The target is a KTSC domain-containing protein from Nocardia.

Target sequence: MFDHISVRMSGLAAGRYVAVNYDSTGNTVDVSFDTHKVSLSVLDAAALSDAITTALDTYSSNLRVVF

Starting minibinder: SIPELEITINGDTLRIELGEDADYDEVIREVAEFLSKNMPGVSKKEVEDFLLDRHEKTGSNDRLIFIAFVVQIIIKIIVRANQ

Predicted structure:
């Protein structure tokens, strides 16, 4: 059981800030971009994560050239 | 300022500076060690394999892309623990 997990990145260009916070009390994932925040259920966060991975896989395939 | 990745689990914190010269193999090792120590049922190898695979596939040292992979493995672990 994980009560609290936080991942954040600071010091980005133009003072940009990104954070993801999990709290077991509500079983929610909060995604923050600078001053904006979106609260997701764990299942919605998992679906978003899968969608991001799919998009990144497409990007990676387009960059690879094999002779 | 130098961009910094911060991961906190139940009061334990890992802080890693991700400058332009960051060694992502070392970063991955440190993140995997931290997650395996602080998340029950998670092996260091599992996290290393995931992050190495994703980092190699993108071929990019983009910090936000790397953070997305760290968040992804963490969410997968939370989902697994909730089942």
């Amino acid at each position: 059981m994980f009560d609290h997990i936080s991942v954040r990145m600071s010091g980005l260009a133009a003072g940009r800030y990104v954070a993801v916070n999990y709290d077991s009390t509500g079983n929610t994932v909060d995604v923050s971009f600078d001053t904006h925040k979106v609260s997701l259920s764990v299942l919605d966060a998992a679906a978003l994560s899968d969608a991001i991975t799919t998009a990144l896989d497409t990007y990676s395939s387009n960059l690879r050239v094999v002779f | 300022s130098i961009p910094e990745l911060e991961i906190t689990i139940n009061g334990d914190t890992l802080r890693i500076e991700l400058g332009e010269d960051a060694d992502y193999d070392e970063v991955i090792r440190e993140v995997a060690e931290f997650l395996s120590k602080n998340m029950p049922g998670v092996s260091k190898k599992e996290v290393e394999d995931f992050l190495l695979d994703r980092h190699e596939k993108t071929g990019s040292n983009d910090r936000l892309i790397f953070i997305a992979f760290v968040v992804q493995i963490i969410i997968k672990i939370i989902v697994r623990a909730n089942q």

All structures and outcomes here are computed predictions, with nothing measured by experiment.

Q: Is changing the binder's methionine 39 to tyrosine likely to make it stickier toward the target?

A: No, it is predicted to be far less sticky. Met39 sits in a binder loop and rests against the target's Phe2. The tyrosine variant cannot be placed reliably on the target, so we can only infer that a rigid, hydroxyl-bearing ring fits less well than a flexible, nonpolar chain. The starting design remains the template, the best design so far, on which the next trial is built.

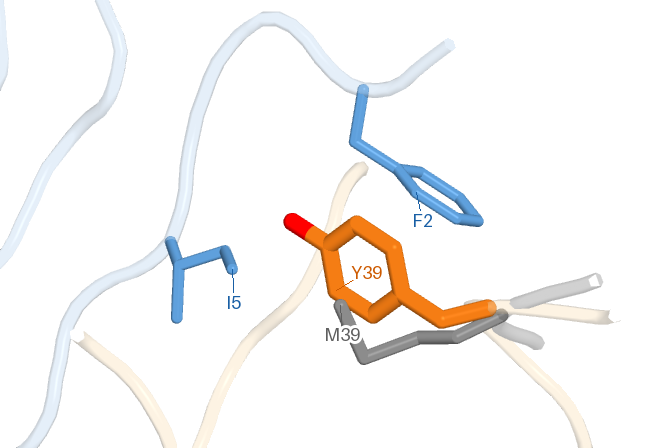
Methionine 39 to tyrosine beside target Phe2 and Ile5, with the old side chain gray, the new one orange and target residues blue. Here and below, any dashes link polar atoms that lie close in one sampled model; only those that persist from model to model count as bonds in the text.

Q: True or false: glutamate 6 to aspartate, together with isoleucine 65 to leucine, makes a weaker binder?

A: False; predicted binding barely shifts. On the binder's first strand, Asp6 keeps both the backbone hydrogen bond and the salt bridge to target Arg8. On its third helix, Leu65 meets target Leu56 as isoleucine does. Each change preserves the local chemistry, and the template stays as it is.

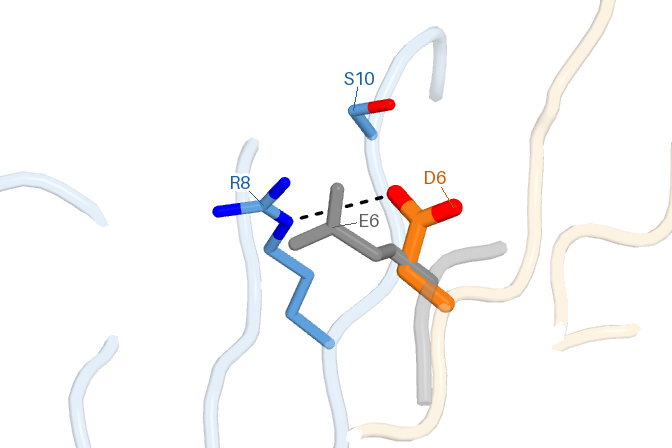
Glutamate 6 to aspartate, with target Arg8 and Ser10.

Q: Does a variant with glutamate 4 to tyrosine and glutamate 56 to tyrosine retain, exceed or fall short of the template's binding?

A: It is predicted to fall far short. Binder Glu4 pairs its backbone with target Ser10, while Glu56, on the binder's second helix, only grazes target Arg64. With both charges replaced by rings, no dependable complex emerges, and we cannot tell which change is responsible. Neither is kept.

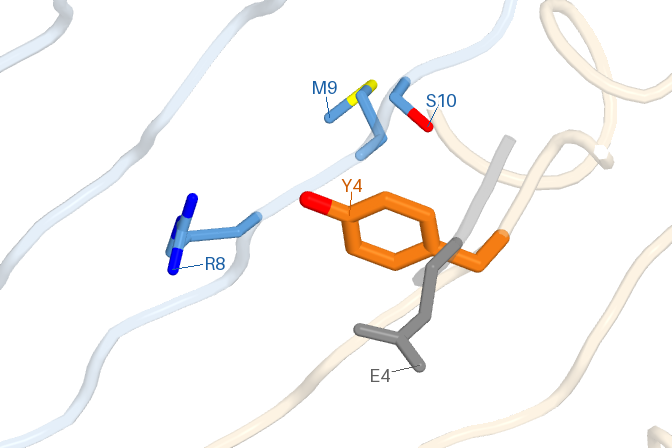
Glutamate 4 to tyrosine, near target Arg8, Met9 and Ser10.

Q: Would isoleucine 9 to arginine help or hurt the interaction?

A: It is expected to hurt badly. Ile9, on the binder's first strand, lies against target Ile5, whereas the arginine variant finds no convincing way to sit on the target. A long, charged side chain is probably costly in this hydrophobic spot, and Ile9 stays.

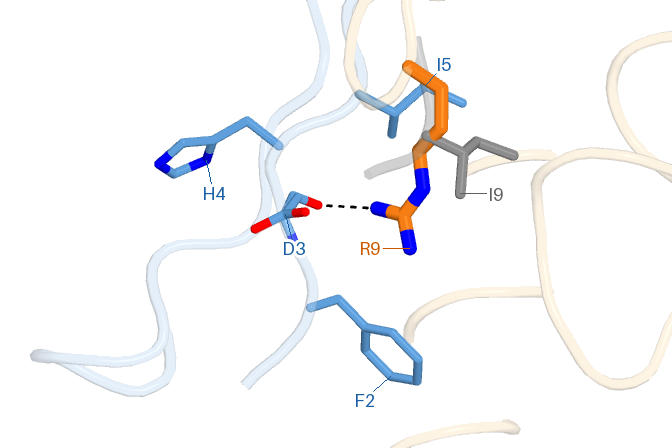
Isoleucine 9 to arginine, beside target Phe2, Asp3, His4 and Ile5.

Q: How does isoleucine 9 to arginine look for binding when joined by isoleucine 78 to leucine?

A: Very poor; predicted binding deteriorates sharply. Ile78, on the binder's third helix, nestles among target Ile5, Tyr22 and Val42, and the variant's contacts are too uncertain to read. Since Arg9 alone causes a large loss, we learn little about Leu78. Both are dropped.

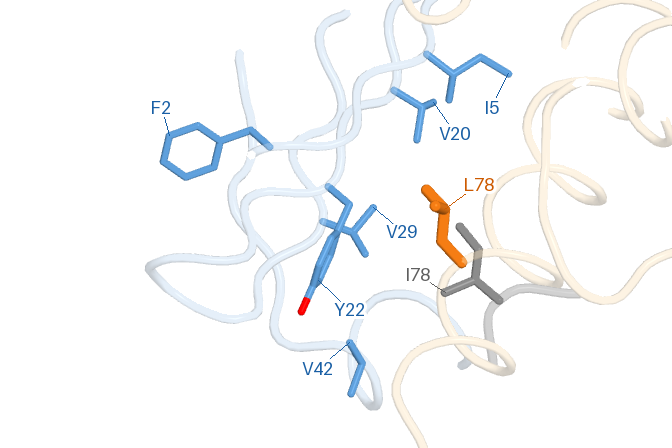
Isoleucine 78 to leucine, among target residues including Ile5, Tyr22 and Val42.

Q: Is proline 3 to histidine likely to make the binder stickier?

A: No, the prediction is for much weaker binding. Pro3 lies in the loop leading into the binder's first strand, against target Gly11. Histidine leaves the binding arrangement unresolved, perhaps because proline's rigid ring helps position that strand. The template keeps Pro3.

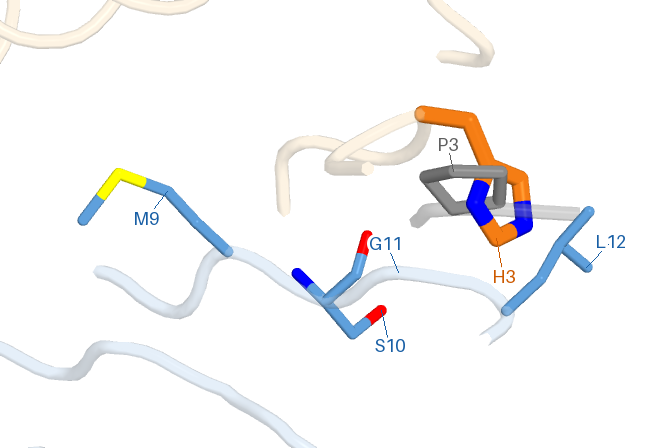
Proline 3 to histidine, with target Met9, Ser10, Gly11 and Leu12.

Q: True or false: glutamate 4 to isoleucine, with asparagine 10 to aspartate, weakens binding?

A: False; predicted binding becomes stronger. Binder Ile4 keeps the backbone bond to target Ser10. Binder Asp10 keeps the hydrogen bonds to the backbone of target Asp3 and His4, and now also presses against Phe2 and Asp3, despite the latter's like charge. Elsewhere, binder Arg63 reaches target Met9. Isoleucine's preference for strands or a snugger loop could explain the gain, but the trial cannot separate them. Both changes enter the template.

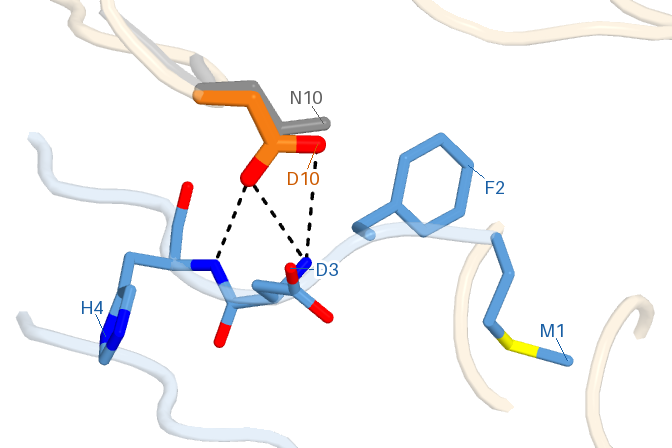
Asparagine 10 to aspartate, beside target Met1, Phe2, Asp3 and His4.

Q: Does arginine 54 to glycine, with glutamate 56 to arginine, retain, exceed or fall short of this new template's binding?

A: It is predicted to retain it. The binder's second helix loses its salt bridge from Arg54 to target Asp57, while position 56, previously without a lasting contact, makes a backbone hydrogen bond to target Arg64. The effects may cancel, or both may be small. The template is unchanged.

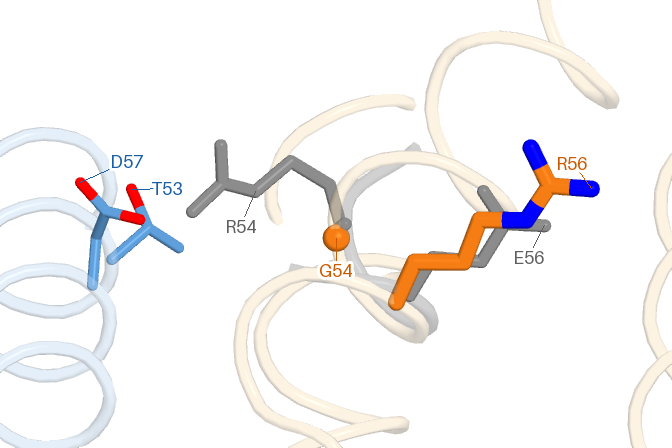
Arginine 54 to glycine and glutamate 56 to arginine, with target Thr53 and Asp57.

Q: Would proline 3 to leucine, with alanine 81 to tyrosine, help or hurt?

A: Hurt, according to the prediction. Binder Leu3 touches target Gly11 and Leu12 as proline does, and binder Tyr81 leans on target Phe2, which alanine hardly reaches. Contacts appear with target Tyr59 and Ser60, but packing is lost from binder Glu6 to target Arg8 and from binder Leu18 and Arg63 to target Met9. Removing proline may again unsettle the strand, though tyrosine could also contribute. Neither is kept.

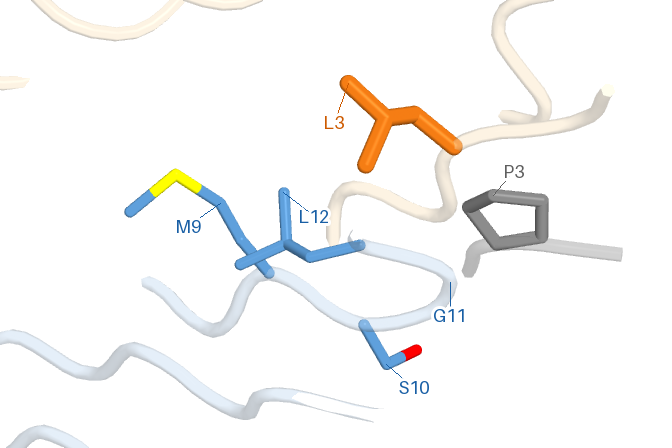
Proline 3 to leucine, near target Met9, Ser10, Gly11 and Leu12.

Q: How does glutamate 56 to arginine look on its own?

A: Unremarkable, with computed binding about the same. Neither side chain holds a lasting contact with the target, and Glu56 stays. Since the pairing with Gly54 is also neutral, the salt bridge from binder Arg54 appears dispensable.

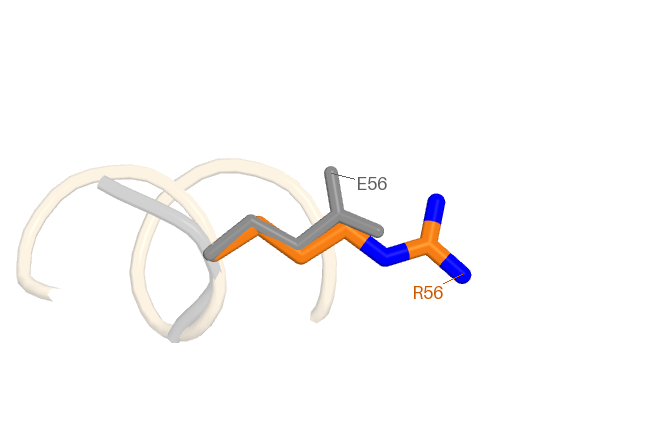
Glutamate 56 to arginine, with no target residue near enough to be drawn.

Q: Is asparagine 82 to serine likely to make the binder stickier?

A: No, predicted binding is essentially unchanged. At the end of the binder's third helix, Asn82 hydrogen-bonds to target Asn27, while the shorter serine merely brushes target Met1. That bond seems to add little, perhaps because water can replace it. The template stands.

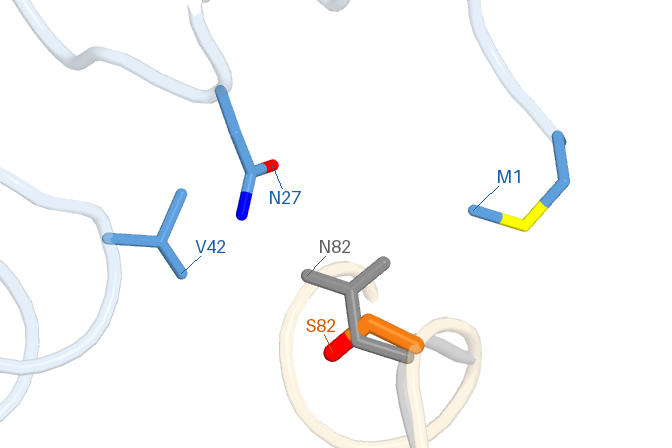
Asparagine 82 to serine, with target Met1, Asn27 and Val42.

Q: True or false: isoleucine 4 to glutamate, with glutamine 72 to aspartate, makes a weaker binder?

A: True, it is predicted to be far weaker. Binder position 4 keeps its backbone bond to target Ser10. On the binder's third helix, Gln72 lies against target Ser49 and Thr53 and hydrogen-bonds to Asp50 and Thr53. Aspartate bonds to Ser49 and Thr53 but loses the Asp50 bond and the packing against Thr53. A short, negative side chain plausibly suits Asp50's neighborhood poorly, although undoing Ile4 may share the blame. Both changes are discarded.

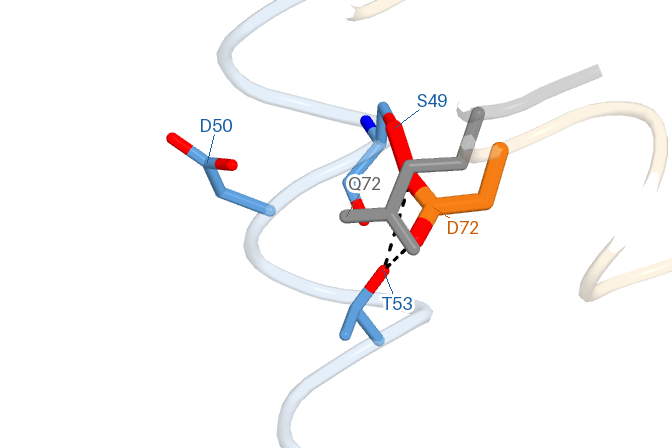
Glutamine 72 to aspartate, facing target Ser49, Asp50 and Thr53.

Q: Does aspartate 10 to glutamate retain, exceed or fall short of the template's binding?

A: Its modelled binding falls short. Binder Glu10 still sits near the like charge of target Asp3, but gives up the packing against target Phe2 and Asp3 and the side-chain bond to the backbone of His4. With charge unchanged, the extra length is the likely problem. Asp10 stays.

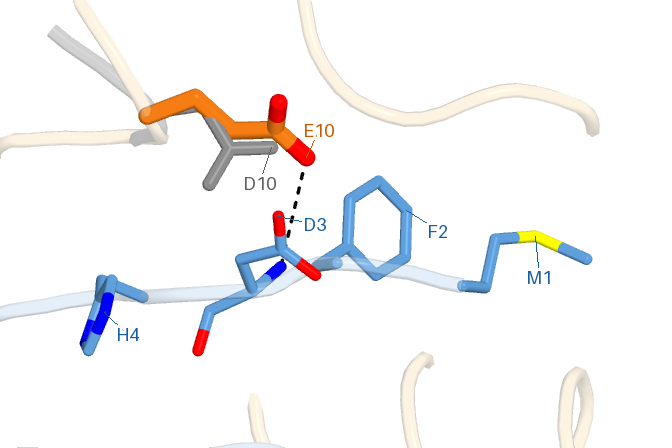
Aspartate 10 to glutamate, beside target Met1, Phe2, Asp3 and His4.

Q: Would isoleucine 75 to phenylalanine help or hurt?

A: It is predicted to hurt. Ile75, on the binder's third helix, contacts target Ala45 and Ala46, and the ring extends this to Val20, Val29 and Ser49. However, binder Gln72, Ile74 and Ile78 lose their packing with target Ser49, Ile5 and Val42, respectively. The ring may wedge its neighbors away from the surface. The template keeps Ile75.

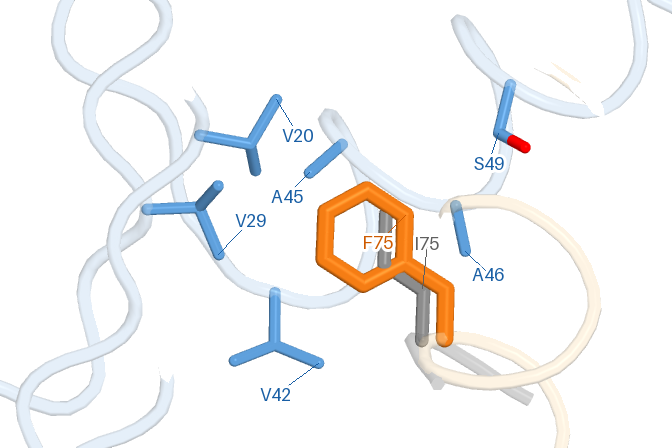
Isoleucine 75 to phenylalanine, among target Val20, Val29, Val42, Ala45, Ala46 and Ser49.

Q: How does isoleucine 67 to phenylalanine look for binding?

A: Promising: predicted binding improves. On the same binder helix, Ile67 reaches only target Met9, whereas phenylalanine spreads across the target's strands, touching Val7, Arg8, Met9, Val18, Ala19 and Val20. Binder Leu5 replaces Leu18 against target Met9, binder Ser1 bonds to the backbone of target Gly11, and binder Gln72 eases off target Ser49. The ring appears to fill a largely hydrophobic space that isoleucine leaves open. Phe67 joins the template.

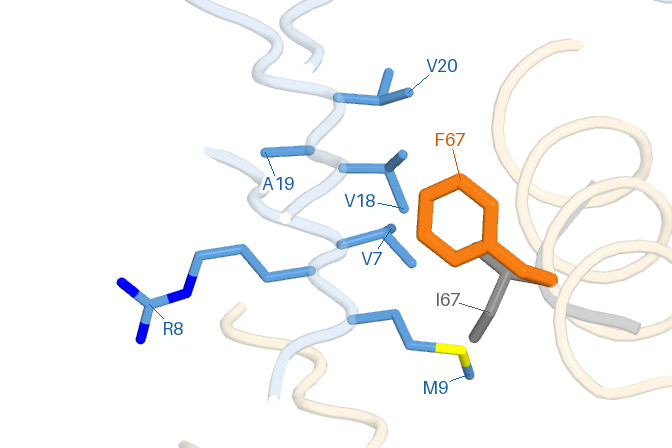
Isoleucine 67 to phenylalanine, with target Val7, Arg8, Met9, Val18, Ala19 and Val20.

Q: Are leucine 18 to isoleucine and valine 71 to leucine together likely to make the binder stickier?

A: No, it is expected to be less sticky. Binder loop position 18 skims target Met9 either way, and binder Leu71 keeps valine's contacts with target Val7 and Val20. Yet binder Phe67 loses target Ala19 and Val20, and binder Ile74 loses target Ile5. Leucine may crowd its helical neighbors, though its effect is not isolated. Neither change is kept.

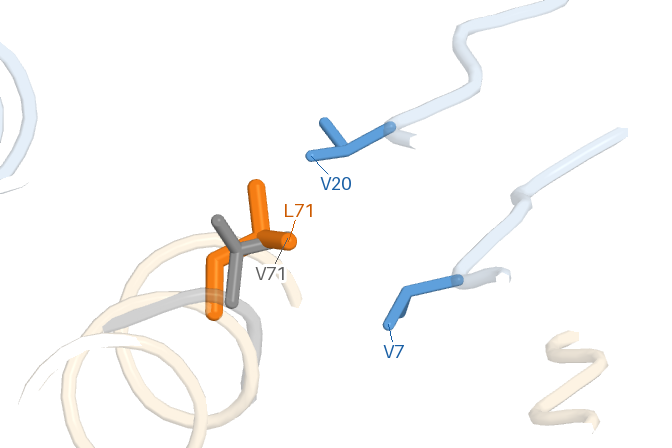
Valine 71 to leucine, against target Val7 and Val20.

Q: True or false: arginine 63 to proline, with alanine 68 to valine, weakens binding?

A: False; computed binding strengthens. Binder Pro63 meets target Met9 as arginine does, and binder Val68, like alanine, only grazes target Ile52 and Leu56. Binder Thr8 gains a hydrogen bond to target Arg8, and binder Gln72 trades its bond to target Asp50 for bonding to Ser49, while some packing against target Leu56 and Ser60 disappears. The changed residues' own contacts do not explain the gain; the third helix may settle differently. Both changes are carried forward.

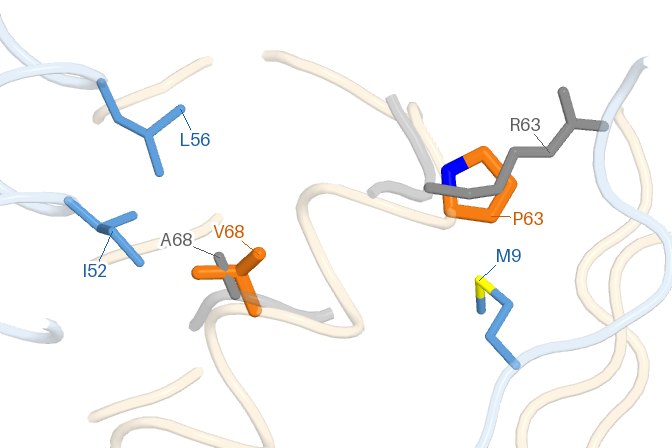
Arginine 63 to proline and alanine 68 to valine, with target Met9, Ile52 and Leu56.

Q: Does isoleucine 77 to tryptophan, with valine 79 to tyrosine, retain, exceed or fall short of the template's binding?

A: It is predicted to fall short. Binder Tyr79 settles against target Val42 and Ala46, which valine scarcely reaches. But binder Trp77 largely loses isoleucine's contact with target Phe2, and binder Gln72 loses a hydrogen bond to target Ser49. The combined bulk may shift the helix, and the template stays unchanged.

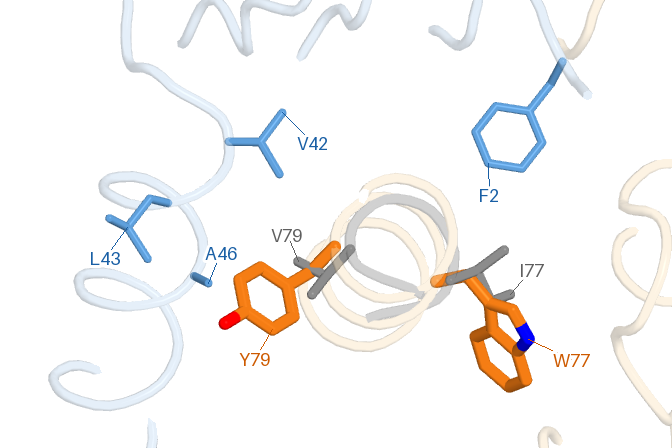
Valine 79 to tyrosine and isoleucine 77 to tryptophan, with target Phe2, Val42, Leu43 and Ala46.

The best design overall carries glutamate 4 to isoleucine, asparagine 10 to aspartate, arginine 63 to proline, isoleucine 67 to phenylalanine and alanine 68 to valine. It ranks far above the start in predicted binding, and its interface is modelled with confidence.

Final sequence: SIPILEITIDGDTLRIELGEDADYDEVIREVAEFLSKNMPGVSKKEVEDFLLDRHEKTGSNDPLIFFVFVVQIIIKIIVRANQ

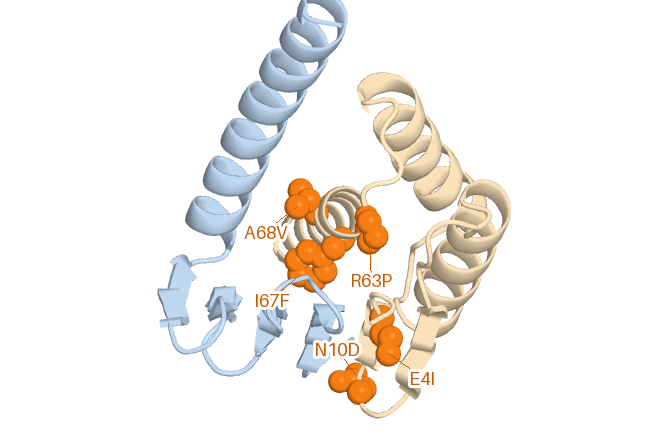
The whole final complex, with the target pale blue, the binder pale orange and side chains that differ from the start as orange spheres.

What, then, does this target want? The predictions favor a binder strand whose backbone, at positions 4, 6, 8 and 10, pairs with target Ser10, Arg8, Ser6 and His4. Along that stretch they favor proline at 3, hydrophobic isoleucine at 9, and isoleucine at 4 together with aspartate at 10. Nearby, methionine is preferred to tyrosine at binder position 39, against target Phe2.

They also favor a closely fitted, mostly hydrophobic third helix. In the binder, that means an aromatic ring at 67 over the target's strands, compact aliphatic side chains at 71, 74, 75, 77 and 78, and the pair Pro63 and Val68, with glutamine at 72 bonding to target Ser49 and Thr53. Several of these preferences rest on paired changes, and that for Ile74 on contacts alone. Binder positions 54, 56 and 82 tolerate some substitutions, as do 6 and 65 when their chemistry is conserved.

The predictions disfavor arginine at binder position 9, the longer glutamate at 10, probably a negative charge at 72, and added bulk along the third helix wherever it costs neighboring residues their contacts with the target.